# Reading a nanobody interface on a Chloroflexota methyltransferase

The surface this nanobody (VHH) covers is a short helix, with neighbouring strands and loops, near the C-terminal end of 2-heptaprenyl-1,4-naphthoquinone methyltransferase from Chloroflexota. The target sequence may represent just one domain. Every structure and outcome here is a computed prediction, and no binding has been measured.

Target: MSRWYDFIAGGSERKFMDLGIKQLHPQPGEHILEIGCGTGHGLISLAMAVSSSGYIFGLDISDGMLTQTRAHLSKKGLSYPVYLQLGDACHLPYSSNVFSAVFFSFTLELFDTPDIPLVLAECERILKADGRIGIVCLSKQGTLPVRIYERFHEIMPALVDCRPILVQPILIQAAFKIIATKSKNMWGLPVDIVTAKITKEPIGGKE

Starting nanobody: QVQLQESGGGLVQAGGSLRLSCAASGNTSIIKAMGWYRQAPGKEREFVAAINRRDNTSYADSVKGRFTISRDNAKNTVYLQMNSLKPEDTAVYYCASLDGKYWGQGTQVTVSS

The predicted pose of the binder on its target:
């Protein structure tokens, strides 16, 4: 896991994460959760945007990653608290309707396919009625060259569960409304940057 | 269960238009969202467009602005209006539930240059 991020994050992963946070448009006073907070660079950016009037939460399933996150945040000396939680995104340890936004950076594609709908259902549950989700991920949009997949196996032969995903239909199936999309390229790997908002009531007619 | 049947494919010249239909039958109330996928010879199946019961839509970048997905709830039918067709759009087009459980048999779209 960290070897994959080290390979692709020689500065480039952070660039796309920053674009995702900019598109998410965090505002002062907002409460935002980052799922899969890694080394904490996203948490720092989010914390600065929401200022002292907001709250930033980071959740990761790996205690080792959270240890790195805590060390990084301590070294940066943030003026605003960032609350870290060890947890499983399939069962988020938060009350319903409390967050303004949830953010994923190169994290959603790490979940097993059957778990992704469970994660998104939990995100919908904890989001406020006007809440939004931001996702930066490796994209399976269109046809990826076989050569790119072969390079994955050469560099990270044990990374069997990490694969590009196409987040747009996943969000539509989870009843989100996509409000912004950017498609970028990271060294031949497609990256999608997507922002979506929850929709809690049927539009128009009865089903 | 659910059955999906595509229609409306055919041969058309570049720049032309086609409208695909996907009729759903059976226990259609269990379907939360529908979409169109396509597969060209020798290539992987790829996402084209999606729509949910709240009429939220999404499109692949390659078709955005040219294709429109819509639905008619009274007929349990989803449509794909394909305008400004290009030879690269040539493929078998499949209707499917977005959870991957139900697929149609496909309809051929061929765009000549």
């Amino acid at each position: 896991m960290s070897r994959w991020y080290d390979f692709i994050a020689g500065g480039s992963e952070r660039k796309f994460m920053d674009l995702g946070i900019k598109q998410l448009h965090p505002q002062p006073g907002e409460h935002i959760l980052e799922i899969g907070c890694g080394t904490g660079h996203g948490l720092i950016s989010l914390a600065m945007a929401v200022s002292s009037s907001g709250y930033i939460f980071g959740l990761d399933i790996s205690d080792g990653m959270l240890t790195q996150t805590r060390a990084h945040l301590s070294k940066k000396g943030l003026s605003y608290p960032v609350y870290l939680q060890l947890g499983d995104a399939c069962h988020l340890p938060y009350s319903s309707n409390v967050f303004s936004a949830v953010f994923f950076s190169f994290t959603l594609e790490l979940f097993d396919t059957p778990d992704i709908p469970l994660v998104l259902a939990e995100c919908e549950r904890i989001l406020k009625a006007d809440g939004r989700i931001g996702i930066v991920c490796l994209s399976k949009q269109g046809t990826l060259p076989v050569r790119i997949y072969e390079r994955f196996h050469e560099i990270m032969p044990a990374l069997v569960d990490c694969r590009p995903i196409l987040v747009q239909p996943i969000l539509i199936q989870a009843a989100f409304k996509i409000i912004a999309t950017k498609s970028k390229n990271m060294w031949g790997l497609p990256v999608d940057i997507v922002t979506a908002k929850i929709t809690k009531e049927p539009i128009g007619g009865k089903e | 269960q659910v059955q999906l049947q595509e229609s409306g494919g055919g041969l058309v010249q570049a720049g032309g238009s086609l409208r695909l239909s996907c009729a759903a039958s059976g226990n259609t109330s269990i379907i939360k969202a529908m979409g169109w996928y396509r597969q060209a010879p020798g290539k992987e199946r790829e996402f084209v467009a999606a729509i949910n019961r709240r009429d939220n839509t999404s499109y692949a970048d390659s078709v955005k602005g040219r294709f429109t997905i819509s639905r008619d709830n009274a007929k349990n039918t989803v449509y794909l209006q394909m305008n400004s067709l290009k030879p690269e759009d040539t493929a078998v087009y499949y209707c499917a539930s977005l959870d991957g459980k139900y697929w149609g048999q496909g309809t051929q779209v061929t765009v000549s240059s």

Numbering is sequential along each chain, not by an antibody scheme. Each variant is compared with the parent sequence, the best design so far, and mutations are always in the binder.

## Variant 1

Problem: Ala33, in CDR1, packs against the target's helix at Ile172 and Gln173. What does Ala33Asn do?

Solution: It underperforms badly in silico, with no reliable pose. A larger, polar side chain probably fits poorly against Ile172.

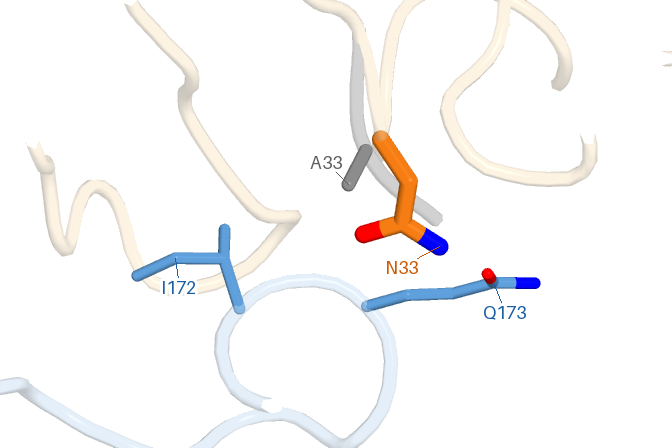
Ala33Asn beside target Ile172 and Gln173, with the old side chain gray, the new one orange and target residues blue. The close-ups each come from a single predicted structure, whose polar contacts are dashed; the description keeps to bonds found in a majority of the models.

## Variant 2

Problem: Lys32, in CDR1, only grazes the target's Gln173. How does Lys32Thr fare?

Solution: The variant underperforms by a wide margin in silico and finds no dependable placement. So faint a contact does not explain the loss.

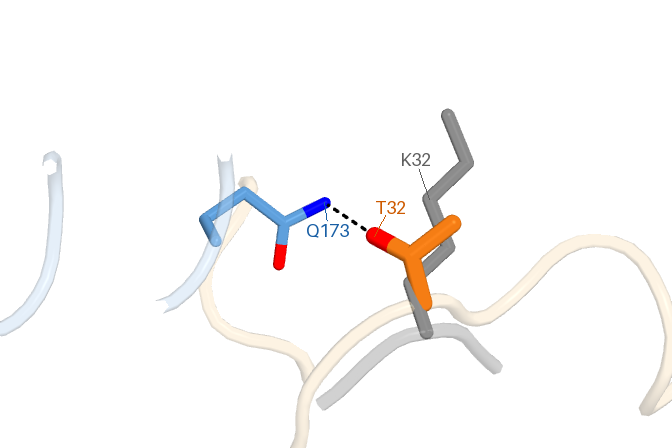
Lys32Thr beside target Gln173.

## Variant 3

Problem: Leu98, in CDR3, rests on the target's Pro169, Ile172 and Gln173. What follows from Leu98Tyr?

Solution: In silico it underperforms severely, and the pose becomes uncertain. The aromatic ring may be too bulky for this spot on the helix.

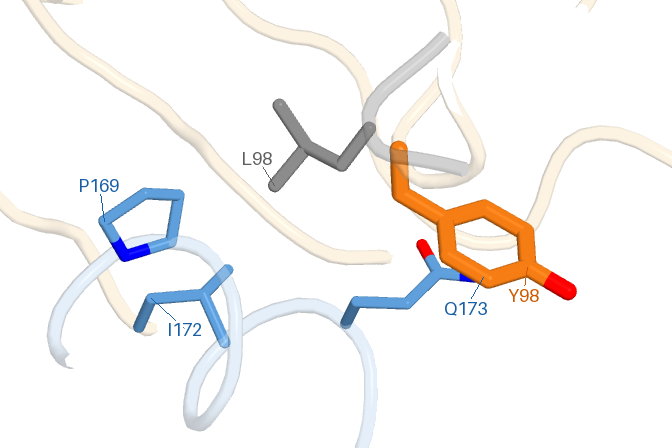
Leu98Tyr overlaid on the parent's pose, with target Pro169, Ile172 and Gln173.

## Variant 4

Problem: Ser58, in CDR2, lies against the target's Ile172. What is the effect of Ser58Ala?

Solution: It outperforms in silico and becomes the parent sequence. Ala58 keeps the Ile172 contact and adds the target's Gln168. A methyl group plausibly suits this nonpolar neighbour better than a hydroxyl does.

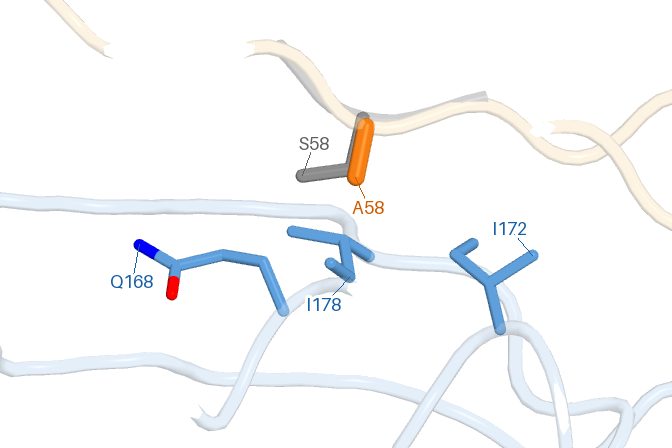
Ser58Ala with target Gln168, Ile172 and Ile178.

## Variant 5

Problem: Asn52, in CDR2, packs on the target's Ile172 and hydrogen-bonds to its backbone, while Leu98 covers Pro169, Ile172 and Gln173. How do Asn52Gly and Leu98Ile fare together?

Solution: The pair underperforms heavily in silico. Gly52 scarcely reaches Ile172, and Ile98 retains only Pro169 and Gln173. The binder's Asn56 picks up the backbone bond and packs on Ile172 and Ala175, while its Phe47 leaves the target's Leu166. Losing the Asn52 side chain may unsettle the interface, but this variant cannot separate the mutations.

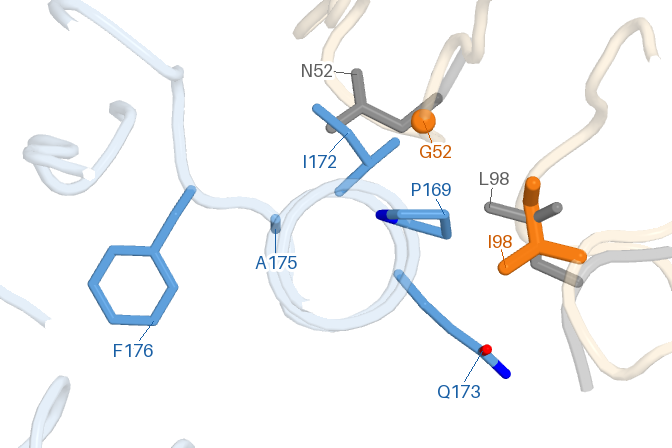
Asn52Gly and Leu98Ile with target Pro169, Ile172, Gln173, Ala175 and Phe176.

## Variant 6

Problem: In CDR2, Asn56 packs on the target's Phe176 and Lys177 and hydrogen-bonds to the Phe176 backbone, whereas Tyr59 makes no lasting contact. What comes of Asn56Tyr with Tyr59Arg?

Solution: This variant outperforms in silico, so both mutations enter the parent sequence. Tyr56 keeps the packing and hydrogen-bonds to the target's Thr199 instead. The binder's Arg54 trades its Thr199 hydrogen bonds and Glu201 packing for a bond to the Glu201 backbone and packing on Ile203. Arg59 makes no steady contact, which suggests that Tyr56 matters more, though neither mutation is tested alone.

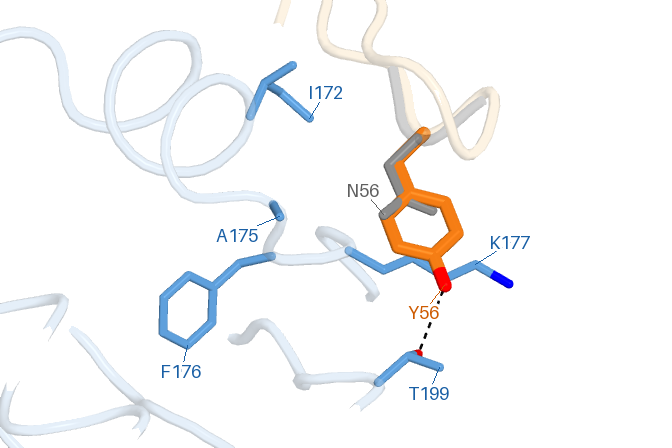
Asn56Tyr with target Ile172, Ala175, Phe176, Lys177 and Thr199.

## Variant 7

Problem: Ala33 sits on the target's Ile172 and Gln173, and Tyr56 spans Phe176, Lys177 and Thr199. What happens with Ala33Thr and Tyr56Val?

Solution: Together they underperform sharply in silico, leaving no trustworthy pose. Threonine may crowd the helix, and valine cannot supply tyrosine's side-chain hydrogen bond. Either could be responsible.

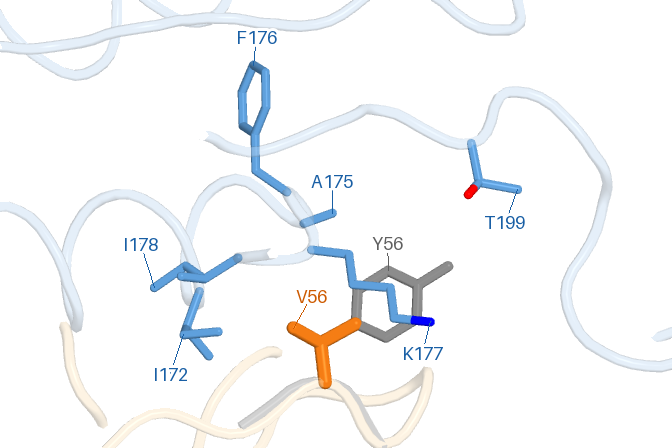
Tyr56Val overlaid on the parent's pose, with target Ile172, Ala175, Phe176, Lys177, Ile178 and Thr199.

## Variant 8

Problem: Lys32 still just brushes the target's Gln173. How does Lys32Ser compare?

Solution: It underperforms in silico. Ser32 brushes Gln173 too, so the contacts offer no explanation. Lysine's length or charge might help indirectly.

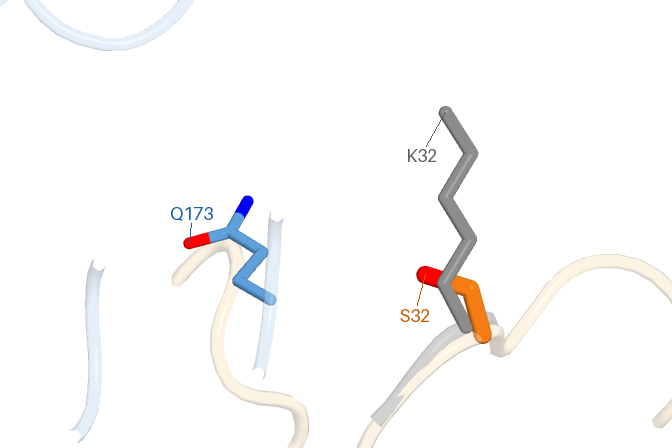
Lys32Ser beside target Gln173.

## Variant 9

Problem: Leu98 contacts the target's Pro169, Ile172 and Gln173. What does Leu98Ile do alone?

Solution: The mutation outperforms in silico and joins the parent sequence. Ile98 gives up Ile172 but holds the other two, and the backbone of the binder's Ala33 gains a hydrogen bond to Gln173. Isoleucine's shape may let CDR1 settle against the helix. This points to Asn52Gly as the likely liability in variant 5, although the parent has since changed.

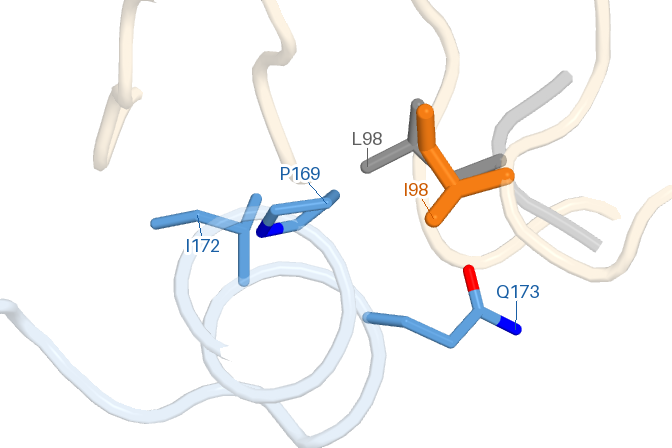
Leu98Ile with target Pro169, Ile172 and Gln173.

## Variant 10

Problem: Lys32 skims the target's Gln173, while Tyr56 packs on Phe176 and Lys177 and bonds to Thr199. What results from Lys32Tyr plus Tyr56Val?

Solution: In silico the combination underperforms greatly, and its placement is unresolved. Val56 is shared with variant 7, making it a suspect, but other replacements of Lys32 are costly on their own.

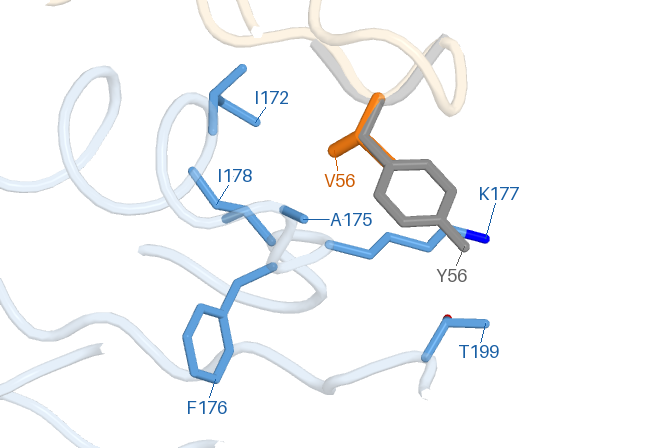
Tyr56Val overlaid on the parent's pose, with target Ile172, Ala175, Phe176, Lys177, Ile178 and Thr199.

## Variant 11

Problem: Tyr56 bonds to the target's Thr199 and lies on Phe176 and the positively charged Lys177. How does Tyr56Asp perform?

Solution: It underperforms the parent sequence in silico. Asp56 packs only on Lys177, with no salt bridge. The opposite charge apparently cannot replace the ring's packing and the hydrogen bond.

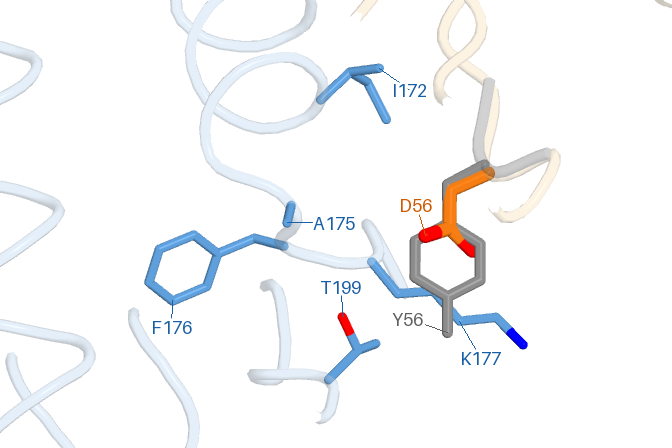
Tyr56Asp with target Ile172, Ala175, Phe176, Lys177 and Thr199.

## Variant 12

Problem: Arg54, in CDR2, packs on the target's Thr199 and Ile203 and bonds to the Glu201 backbone. Tyr56 engages Phe176, Lys177 and Thr199. What do Arg54Met and Tyr56Ile do?

Solution: They underperform drastically in silico, without a credible pose. Both nonpolar replacements remove hydrogen-bonding groups facing the target's loop, a plausible cause that cannot be assigned to either alone.

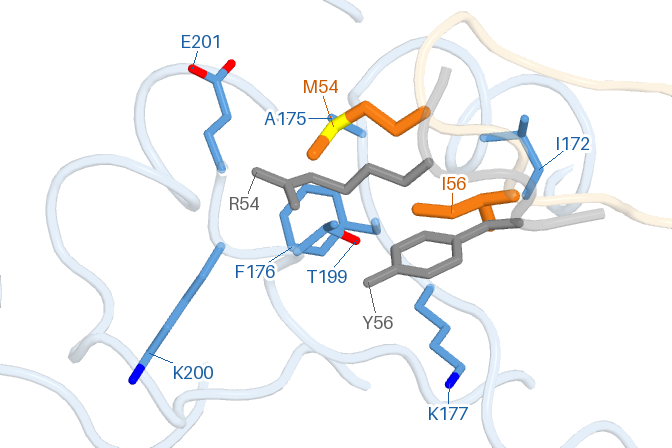
Arg54Met and Tyr56Ile with target Ile172, Ala175, Phe176, Lys177, Thr199, Lys200 and Glu201.

## Variant 13

Problem: Asn52 packs on the target's Ile172 and bonds to its backbone. What is the result of Asn52Gln?

Solution: Glutamine underperforms by a large margin in silico, and no pose is convincing. The amide remains, but an extra methylene probably misplaces it, suggesting that reach matters as much as chemistry.

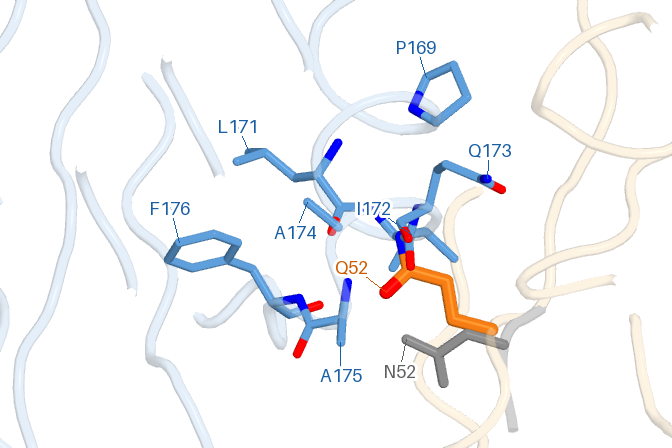
Asn52Gln overlaid on the parent's pose, with target Pro169 and Leu171 through Phe176.

## Variant 14

Problem: Tyr56 packs on the target's Phe176 and Lys177 and bonds to Thr199, while its CDR2 neighbour Thr57 grazes Ile172. How do Tyr56Phe and Thr57Ile fare?

Solution: The variant underperforms markedly in silico. Phe56 packs on Ala175, Phe176, Lys177 and Thr199 without the hydrogen bond, and Ile57 only brushes Ile172 and Ile178. The binder's Ala50 loses Ile172, and Arg54 loses Glu201 and Ile203. The missing hydroxyl may let CDR2 shift, though Ile57 could also contribute.

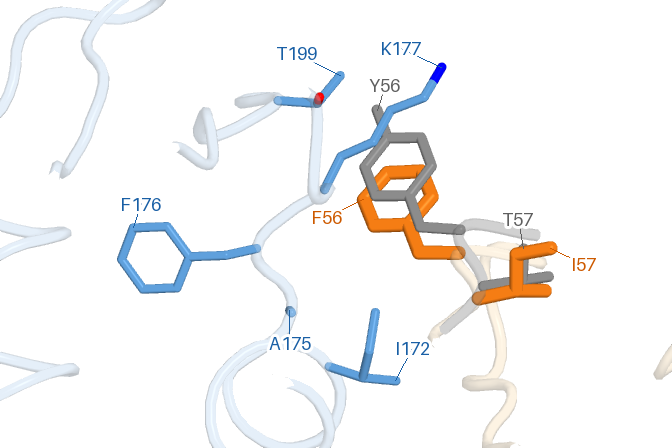
Tyr56Phe and Thr57Ile with target Ile172, Ala175, Phe176, Lys177 and Thr199.

## Variant 15

Problem: Ile51 and Thr57, both in CDR2, make only glancing contact with the target's Ile172. What follows from Ile51Tyr with Thr57Leu?

Solution: In silico this pair underperforms severely and lacks a dependable pose. The old contacts explain little, but added bulk might distort CDR2.

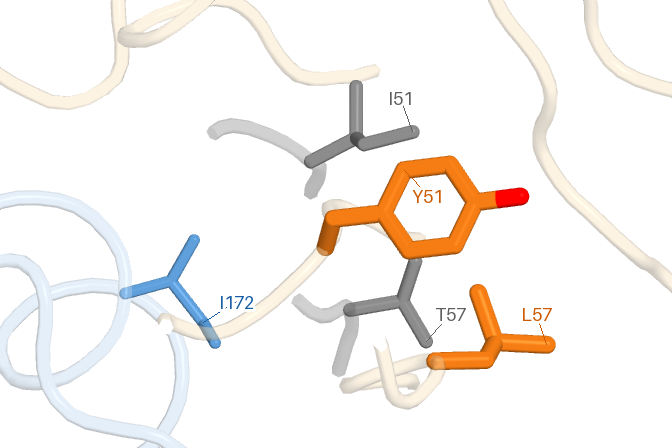
Ile51Tyr and Thr57Leu overlaid on the parent's pose, with target Ile172.

## Variant 16

Problem: Asn52 packs on and bonds to the target's Ile172, and Arg53, in CDR2, now merely skims Ile203. What do Asn52Phe and Arg53Glu produce?

Solution: The design underperforms heavily in silico, with its position in doubt. Phenylalanine cannot make asparagine's hydrogen bond, and glutamate brings negative charge toward a loop containing the target's Glu201. Either may hurt.

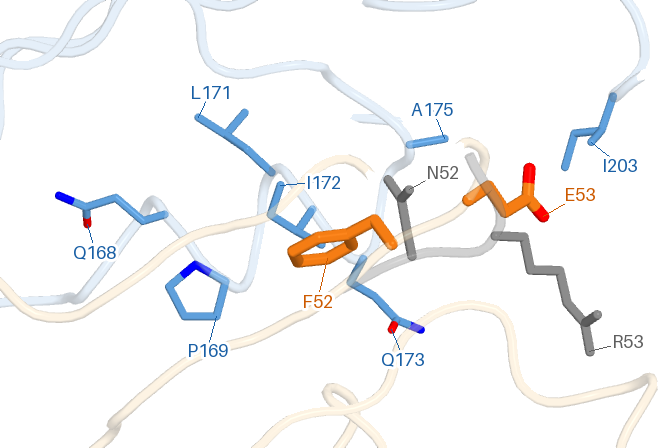
Asn52Phe and Arg53Glu overlaid on the parent's pose, with target Gln168, Pro169, Leu171, Ile172, Gln173, Ala175 and Ile203.

## Variant 17

Problem: Arg53 makes only slight contact with the target's Ile203. How does Arg53Gly fare?

Solution: It underperforms badly in silico. Gly53 has no persistent contact, and neighbouring Arg54 loses its Glu201 bond and Ile203 packing. Arg53 may help position Arg54, whereas glycine could loosen the loop.

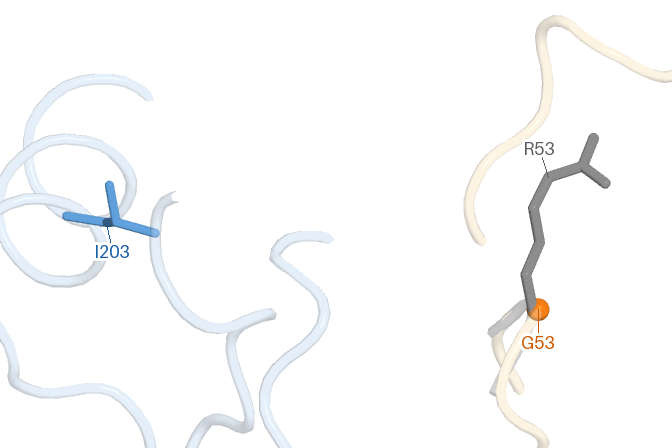
Arg53Gly beside target Ile203.

## Variant 18

Problem: Ile51 lightly touches the target's Ile172. What does Ile51Tyr do alone?

Solution: Once more the variant underperforms greatly in silico, with no reliable pose, so this mutation could account for variant 15. This position usually faces a nanobody's core, where tyrosine might disturb the support for CDR2.

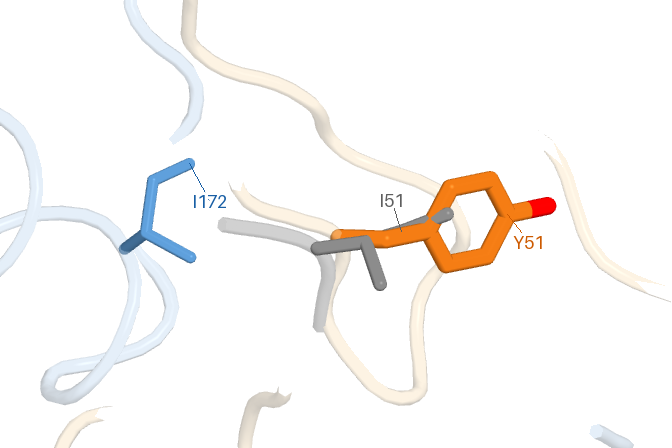
Ile51Tyr beside target Ile172.

## The resulting design

Variant 9 is the overall best, carrying Ser58Ala, Asn56Tyr, Tyr59Arg and Leu98Ile. It far outperforms the starting nanobody in silico, and its interface is predicted with confidence.

Final nanobody: QVQLQESGGGLVQAGGSLRLSCAASGNTSIIKAMGWYRQAPGKEREFVAAINRRDYTARADSVKGRFTISRDNAKNTVYLQMNSLKPEDTAVYYCASIDGKYWGQGTQVTVSS

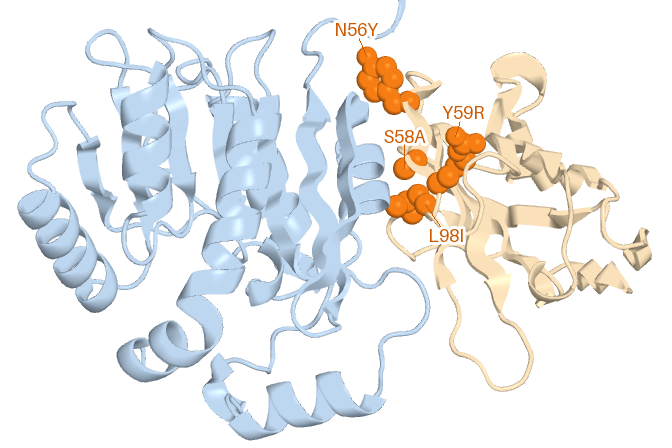
The final complex, with the target pale blue, the binder pale orange and side chains that differ from the start as orange spheres.

## What this target wants

On the target's helix, the predictions favor compact side chains around Ile172: the binder's Ala33, Ala50 and Ala58, with Asn52 reaching the backbone. Binder Ile98 covers Pro169 and Gln173, and framework Phe47 covers Leu166 and Pro169.

Beside the helix, they favor a ring with a hydrogen-bonding group, Tyr56, to span the target's Phe176, Lys177 and Thr199. Binder Arg54 supplies a long donor for the Glu201 backbone. Framework Asp61 bonds to the target's Ser183 but lies near the like-charged Asp192, and no variant tests it.

The predictions argue against bulk at binder positions 33, 51 and 98, changing the length of Asn52, and shortening Tyr56 or removing its hydroxyl, although some of that evidence comes from paired mutations. They also favor keeping Lys32, Ile51 and Arg53, whose replacement is costly even though they hardly touch the target.